# Designing a minibinder for a bacterial TIR domain protein

The target is a TIR domain-containing protein from Chloroflexota, and the sequence shown may be just one domain of it. The site spans strands, helices and loops, mixing aromatic and aliphatic side chains with polar and charged ones.

Target sequence: MGMTSVSVFISYHTETGIDYARECQRVFSEAGHSAWMWDSDRTPGALIGDEIAEKIQHCDFSLYLATCEEVELRRNGQPWERNMAWGENKVIWTLTLDSAFVLPLLGKYNYDVVSAETVAAKCREIADQLRTTMSIEKPVARPS

The binder has 63 residues and three helices.

Starting sequence: SLSDEELIAEIERLADEIVEKGLLVPEALERFMDRLEKEHGEPDVNFINRQLIFALIRARRRR

The two are predicted to dock like this:
Amino acid sequence: MGMTSVSVFISYHTETGIDYARECQRVFSEAGHSAWMWDSDRTPGALIGDEIAEKIQHCDFSLYLATCEEVELRRNGQPWERNMAWGENKVIWTLTLDSAFVLPLLGKYNYDVVSAETVAAKCREIADQLRTTMSIEKPVARPS
Amino acid sequence: SLSDEELIAEIERLADEIVEKGLLVPEALERFMDRLEKEHGEPDVNFINRQLIFALIRARRRR
């Protein structure tokens, strides 16, 4: 039964964020969720863009790890992954090391500031909220 | 101001509208946030976004 589990696409800059991504993936997996990240889950031989697009298309939401400014666009797939998530109408939840790393457009959305010491706890909070909320039967509310 | 229960109900309606009408989440959320700010003061952005993710997942799975 996977009714309370969700699938998460983890978007990260490998050079600066892979350890954060591994922590997030571990915490979500321990909580019974599915969390896909390129470095550990990629299919050898698959076309990179096609596999990432498929995972974004089928995820419940995207977790965007902002561990650097996006000034290194040639070596950072996150802008493309963000645009794909928006094109698939996915909500993006941002965890950032610094509010200055969050693009102005993303700054109107949810972001949480984390550090190496707090990222696991934040992910656990999110994962626990997902399981609790998804397991609670809610009546379909009609406005009075 | 809205109670958490009332706010969650509004967020569930927003998610249903998004799924039913095929609205773009960023645009629909921005309009919702702007309305809340005008009517009730500065909204708790993180709470609303988290609840919307939950509501969207439920709404999409119902279809």
């Amino acid at each position: 039964m996977g009714m309370t589990s969700v699938s998460v696409f983890i978007s990260y800059h490998t050079e600066t964020g892979i350890d954060y991504a591994r922590e997030c993936q571990r915490v979500f997996s321990e909580a019974g969720h599915s969390a896909w990240m390129w470095d550990s889950d990629r299919t050898p031989g698959a076309l990179i863009g096609d596999e990432i697009a498929e995972k974004i298309q089928h995820c419940d939401f995207s977790l965007y790890l902002a561990t650097c400014e996006e000034v290194e666009l040639r070596r950072n797939g996150q802008p493309w992954e963000r645009n794909m998530a928006w094109g698939e109408n996915k909500v993006i939840w941002t965890l950032t090391l610094d509010s200055a790393f969050v693009l102005p457009l993303l700054g109107k959305y949810n972001y949480d500031v984390v550090s190496a010491e707090t990222v696991a706890a934040k992910c656990r909070e999110i994962a626990d909220q997902l399981r609790t909320t998804m397991s609670i039967e809610k009546p379909v509310a009609r406005p009075s | 101001s809205l109670s958490d229960e009332e706010l969650i109900a509004e967020i569930e309606r927003l998610a249903d509208e998004i799924v039913e009408k095929g609205l773009l989440v960023p645009e629909a959320l921005e309009r919702f946030m702007d309305r809340l700010e005008k009517e009730h003061g500065e909204p708790d952005v993180n709470f609303i976004n988290r609840q919307l993710i939950f509501a969207l997942i439920r709404a999409r799975r119902r279809r």

All structures here are computer models, and all binding outcomes are predictions drawn from them, not measurements. Each trial makes one or more swaps in the reference, the best binder so far.

## Trial 1

Binder Arg58, in helix 3, hydrogen-bonds to the backbone of target Thr133 and touches Met134. What does leucine in place of Arg58 do?

Result: The swap is predicted to be harmless but is not kept. Leu58 still touches target Met134, suggesting that the hydrogen bond is dispensable.

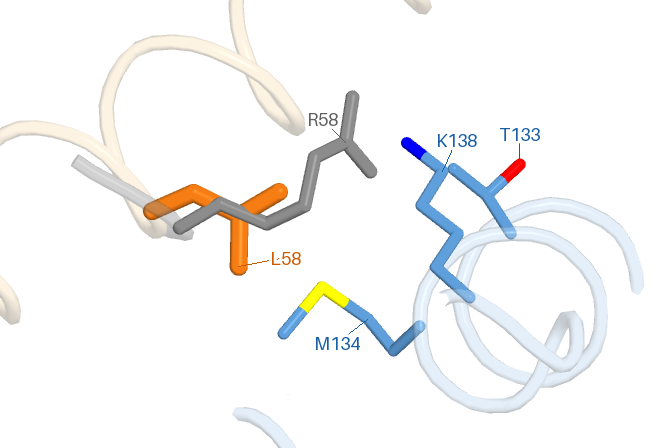
Leucine (orange) in place of Arg58 (gray), with target Thr133, Met134 and Lys138 (blue). Throughout, dashed lines are the polar contacts of just the one model drawn; some don't hold up in repeat predictions, and the text doesn't count them.

## Trial 2

What follows from tyrosine in place of Ile18, aspartate in place of Val25, leucine in place of Ile57 and valine in place of Arg60? Binder Ile18 grazes target Asn89, to which binder Val25 and Arg60 hydrogen-bond. Binder Ile57 rests against target Val6, Asp60 and Met134.

Result: The set is predicted to impair binding and is dropped. The variant cannot be placed reliably on the target, so contacts offer no explanation.

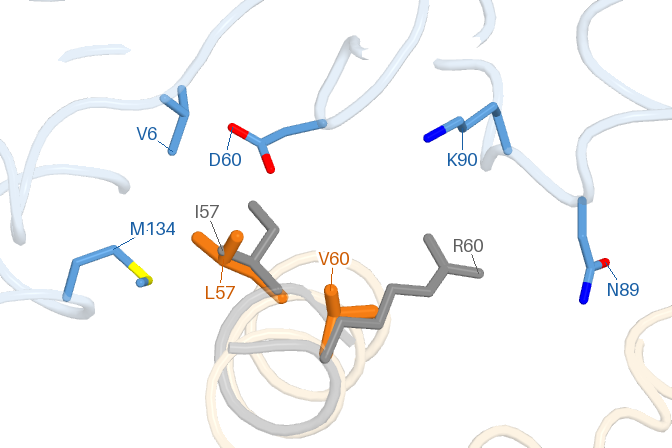
Leucine in place of Ile57 and valine in place of Arg60, overlaid on the reference pose, with target Val6, Asp60, Asn89, Lys90 and Met134.

## Trial 3

Binder Glu12 and Arg13, in helix 1, make no lasting target contact, while loop residue Leu23 hydrogen-bonds through its backbone to target Asn89. How do lysine in place of Glu12, serine in place of Arg13 and isoleucine in place of Leu23 fare?

Result: Predicted binding is about the same, and the reference stays. Positions 12 and 13 remain uninvolved, and Ile23 retains the bond, probably because it needs only the backbone.

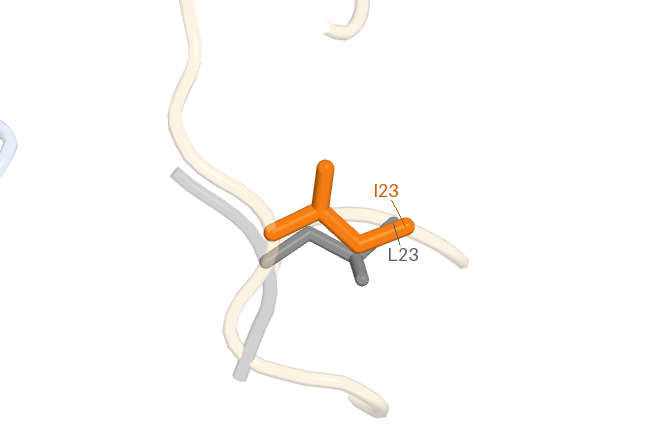
Isoleucine in place of Leu23.

## Trial 4

What happens with serine in place of Ala9, valine in place of Leu56 and lysine in place of Arg61? Binder Ala9 is outside the interface and Leu56 brushes target Val91. Binder Arg61 hydrogen-bonds to the target backbone at Met3 and Ser5 and forms a salt bridge with Asp60.

Result: These swaps are predicted to be harmless, and none is adopted. Val56 sits against target Val91, while Lys61 retains only the bond to target Ser5. Binder Val25, Glu30 and Arg50 also lose polar contacts. Closer packing may offset these losses.

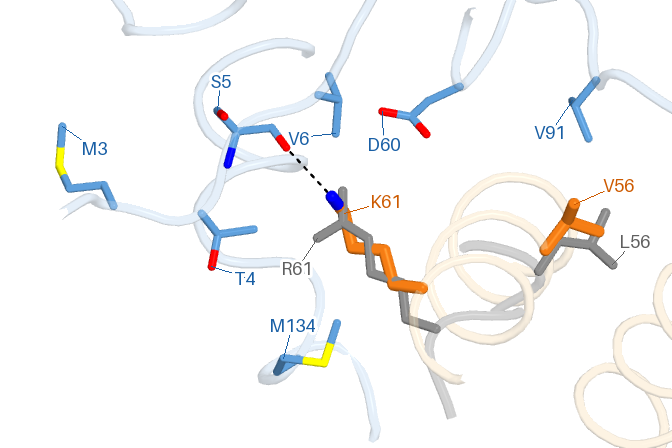
Lysine in place of Arg61 and valine in place of Leu56, with target Met3, Ser5, Asp60 and Val91.

## Trial 5

Binder Asn49 touches target Asn110, and binder Arg50 lies against target Trp93 while pairing with Asp112 and Glu125. What comes of leucine in place of Asn49 and tryptophan in place of Arg50, plus glycine in place of the uninvolved Glu12 and phenylalanine in place of Arg61, the partner of target Asp60?

Result: Inferior by the score, the variant is discarded. No dependable complex emerges, though removing positive charges that face acidic target residues is a plausible cost.

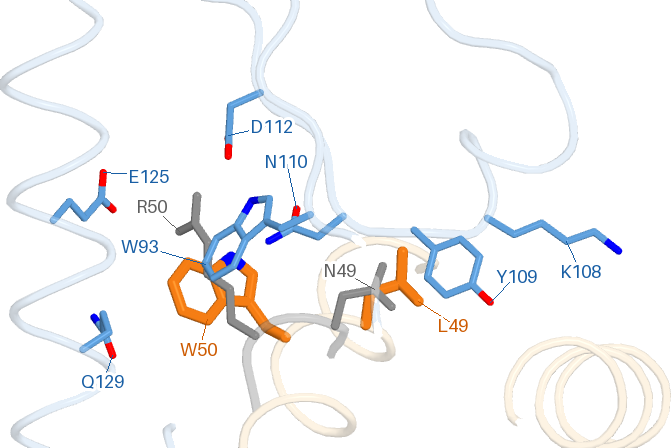
Tryptophan in place of Arg50 and leucine in place of Asn49, with target Trp93, Asn110, Asp112 and Glu125.

## Trial 6

Binder Phe54, in helix 3, lies against target Gln129, Leu130 and Thr133. What does serine in place of Phe54 do?

Result: The swap is predicted to improve binding and enters the reference. Ser54 hydrogen-bonds to target Thr133 and touches Met134. Its small hydroxyl-bearing side chain may suit this partly polar spot, although contacts also rearrange around target Asn89, Trp93, Tyr109 and Asn110.

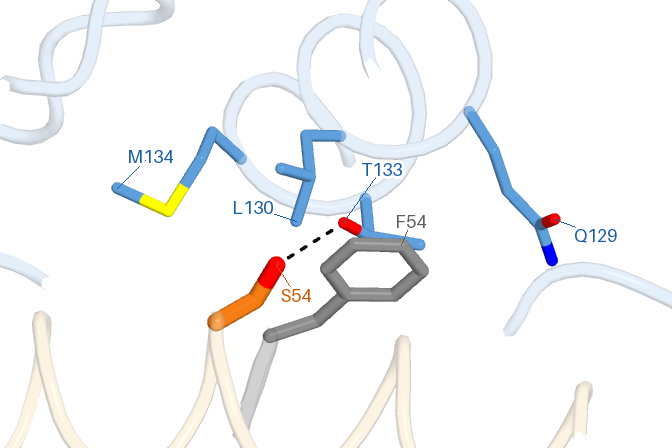
Serine in place of Phe54, with target Gln129, Leu130, Thr133 and Met134.

## Trial 7

How do aspartate in place of Leu24, lysine in place of Pro26 and aspartate in place of Glu30 fare? Binder loop residue Leu24 skims target Trp86 and Asn89. In binder helix 2, Pro26 touches target Trp86, while Glu30 pairs with target Lys108 and touches Tyr109.

Result: Superior by the score, this variant becomes the reference. Lys26 rests on target Trp86, and the aspartates make only glancing contact. Binder Val25 regains its backbone bond to target Asn89. The helix may sit better, but no single swap can be credited.

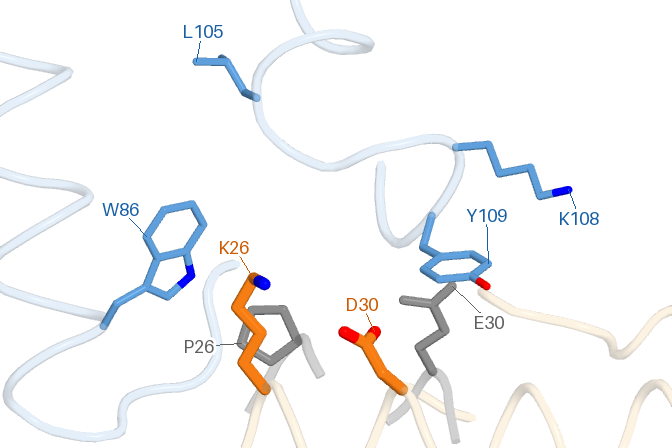
Lysine in place of Pro26 and aspartate in place of Glu30, with target Trp86, Leu105, Lys108 and Tyr109.

## Trial 8

What follows from arginine in place of Glu37, serine in place of Asn49, lysine in place of Arg50 and phenylalanine in place of Ser54? Binder Glu37 is uninvolved, and Asn49 touches target Trp93 and Asn110. Binder Arg50 pairs with target Asp112 and Glu125 near the like-charged Lys122, and binder Ser54 bonds to target Thr133.

Result: The combination is predicted to be helpful and is carried forward. The binder shifts, with Ser49 hydrogen-bonding to target Asn110, Lys50 pairing with target Asp112, and Phe54 reaching target Trp93 as well as its original partners. Less repulsion from target Lys122 may contribute. Since serine beat phenylalanine earlier, either the new pose suits the ring or the other swaps outweigh its cost.

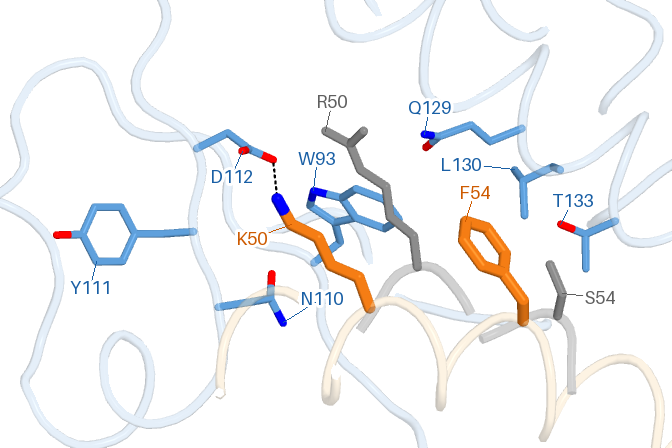
Lysine in place of Arg50 and phenylalanine in place of Ser54, with target Trp93, Asn110, Asp112, Leu130 and Thr133.

## Trial 9

Binder Lys26 lies against target Trp86 and Tyr109, whereas binder Leu7, Met33 and Arg37 lack persistent target contacts. What happens with isoleucine in place of both Leu7 and Met33, glutamate in place of Lys26 and lysine in place of Arg37?

Result: The set is predicted to be harmful and is dropped. Glu26 touches both target rings and even hydrogen-bonds to Trp86, so its contacts do not explain the decline. Aromatic faces may prefer a positive neighbor, but the other swaps could also matter.

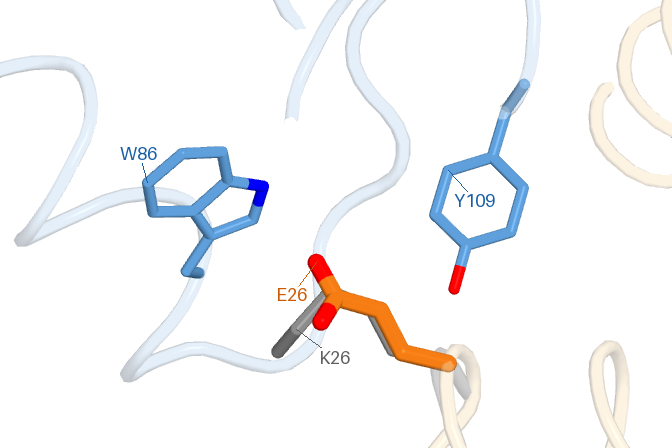
Glutamate in place of Lys26, with target Trp86 and Tyr109.

## Trial 10

Binder Ile57, in helix 3, nestles among target Val6, Asp60 and Met134. What does alanine in place of Ile57 do?

Result: It is predicted to impair binding greatly, so isoleucine stays. Ala57 still touches target Asp60 and Met134 but no longer reaches Val6. A methyl group probably leaves this largely nonpolar space underfilled.

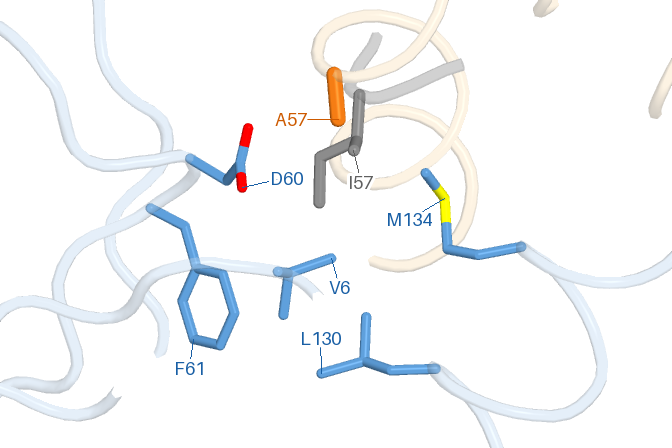
Alanine in place of Ile57, with target Val6, Asp60, Phe61, Leu130 and Met134.

## Trial 11

How do glutamate in place of Lys26, valine in place of Ile53 and isoleucine in place of Arg61 fare? Binder Lys26 touches target Trp86 and Tyr109, and binder Ile53 covers target Phe61, Val91 and Trp93. Binder Arg61 engages target Ser5, Asp60 and Met134.

Result: The variant is far inferior by the score and is rejected. Its placement is uncertain, but reduced nonpolar packing and a missing salt bridge could both contribute.

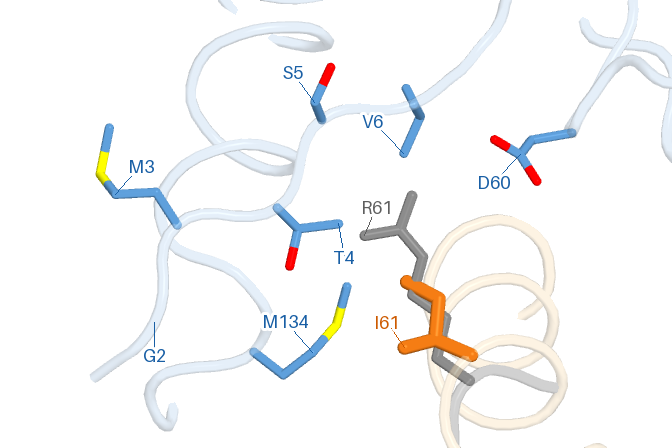
Isoleucine in place of Arg61, with target Met3, Ser5, Asp60 and Met134.

## Trial 12

What comes of leucine in place of each of Val45, Gln51 and Phe54, with alanine in place of Ile53? Along binder helix 3, Val45 touches target Tyr109, Gln51 is free, and Ile53 and Phe54 cover the patch around target Trp93.

Result: The swaps are predicted to be very harmful and are not kept. Ala53 reaches only target Val91, and Leu54 loses target Gln129 and Thr133. Leu45 now meets target Lys108, and Leu51 meets target Ile136. These new contacts apparently cannot replace the central packing.

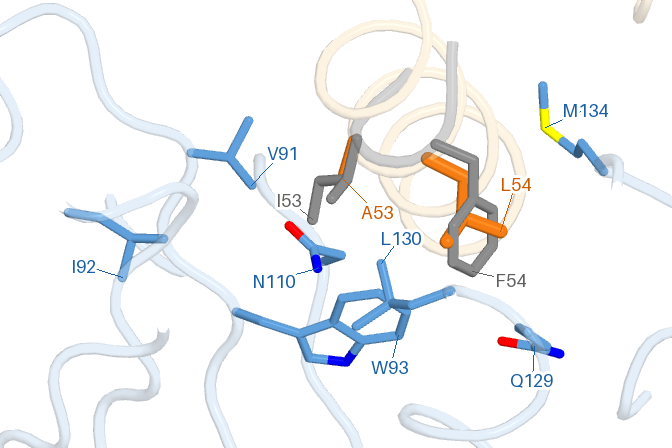
Leucine in place of Phe54 and alanine in place of Ile53, with target Val91, Trp93, Gln129 and Leu130.

## Trial 13

Binder Asp24 grazes target Asn89, to which binder Val25 and Arg60 hydrogen-bond, and binder Ile57 touches target Val6, Asp60 and Met134. What happens with tyrosine in place of Asp24, threonine in place of Val25, valine in place of Ile57 and tryptophan in place of Arg60?

Result: By the score this is far inferior, and the reference stands. Without a trustworthy complex, lost reach at position 57 and crowding near target Asn89 remain guesses.

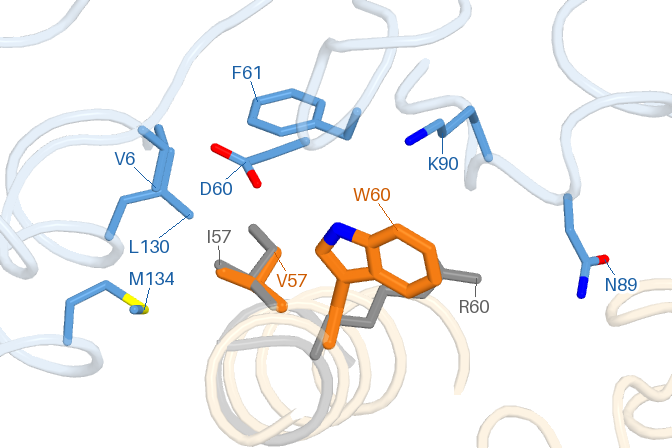
Valine in place of Ile57 and tryptophan in place of Arg60, with target Val6, Asp60, Asn89, Lys90 and Met134.

## Trial 14

Binder Gln51, in helix 3, has no regular target partner. What does alanine in place of Gln51 do?

Result: The swap is predicted to be harmless and is not adopted. Ala51 is also uninvolved, which likely explains the tolerance. New contacts from binder Asp4 to target Arg142 and binder Ile8 to target Pro139 bring no evident gain.

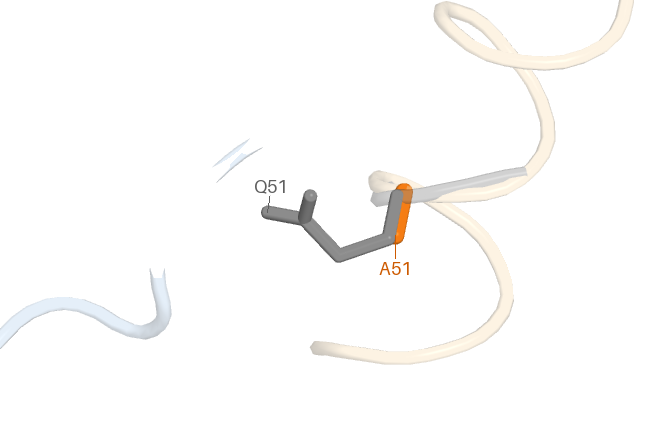
Alanine in place of Gln51.

## Trial 15

Binder Ile57 contacts target Val6, Asp60 and Met134. How does aspartate in place of Ile57 fare?

Result: The swap is predicted to impair binding severely and is discarded. Modeling settles on no reliable arrangement. A carboxylate would probably be costly to bury here and be repelled by target Asp60.

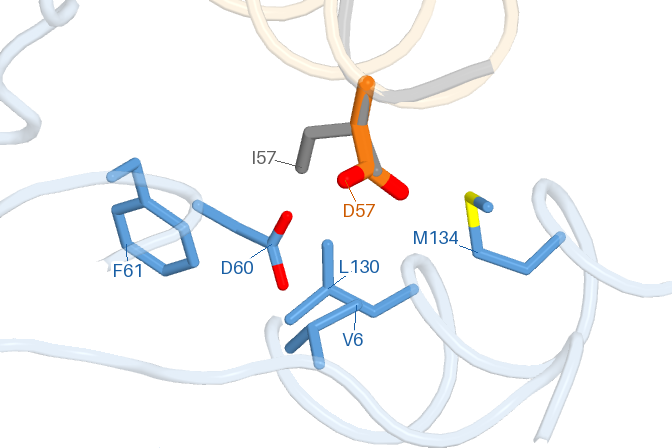
Aspartate in place of Ile57, overlaid on the reference pose, with target Val6, Asp60, Phe61, Leu130 and Met134.

## Trial 16

Binder Lys26 leans on target Trp86 and Tyr109. What does proline in place of Lys26 do?

Result: The reversal is predicted to be harmful, so lysine stays. Pro26 loses target Trp86 and only brushes Asn89 and Tyr109. Together with the glutamate variants, this suggests that both length and positive charge suit these rings.

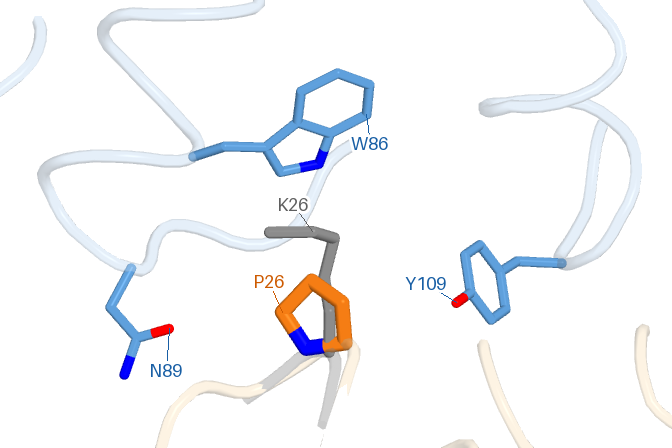
Proline in place of Lys26, with target Trp86, Asn89 and Tyr109.

## The final design

The best design comes from trial 8 and is far superior to the start by the score. It carries Asp24, Lys26, Asp30, Arg37, Ser49 and Lys50, with Phe54 restored, and its interface is modeled with confidence.

Final sequence: SLSDEELIAEIERLADEIVEKGLDVKEALDRFMDRLRKEHGEPDVNFISKQLIFALIRARRRR

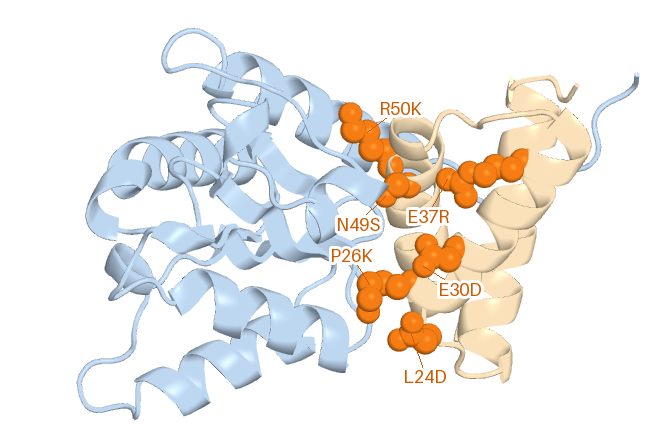
The final complex, with the target pale blue, the binder pale orange and side chains that differ from the start as orange spheres.

## What this target wants

The predictions favor a nonpolar center on binder helix 3. The clearest case is Ile57, against target Val6 and Met134. Binder Ile53, over target Phe61, Val91 and Trp93, also appears important, though it is never changed alone. Position 54 accepts serine or phenylalanine.

Around this center, the favored binder places Lys26 beside target Trp86 and Tyr109, Ser49 by target Asn110, and positive side chains at 50 and 61 opposite target Asp112 and Asp60. It also keeps hydrogen bonds to target Asn89. Of these features, only Lys26 is supported by an isolated swap.

The predictions argue against a tiny or acidic residue at binder position 57 and proline at 26. Less certainly, because the swaps come in groups, they disfavor shrinking Ile53, glutamate at 26, and nonpolar replacements at 50, 60 and 61.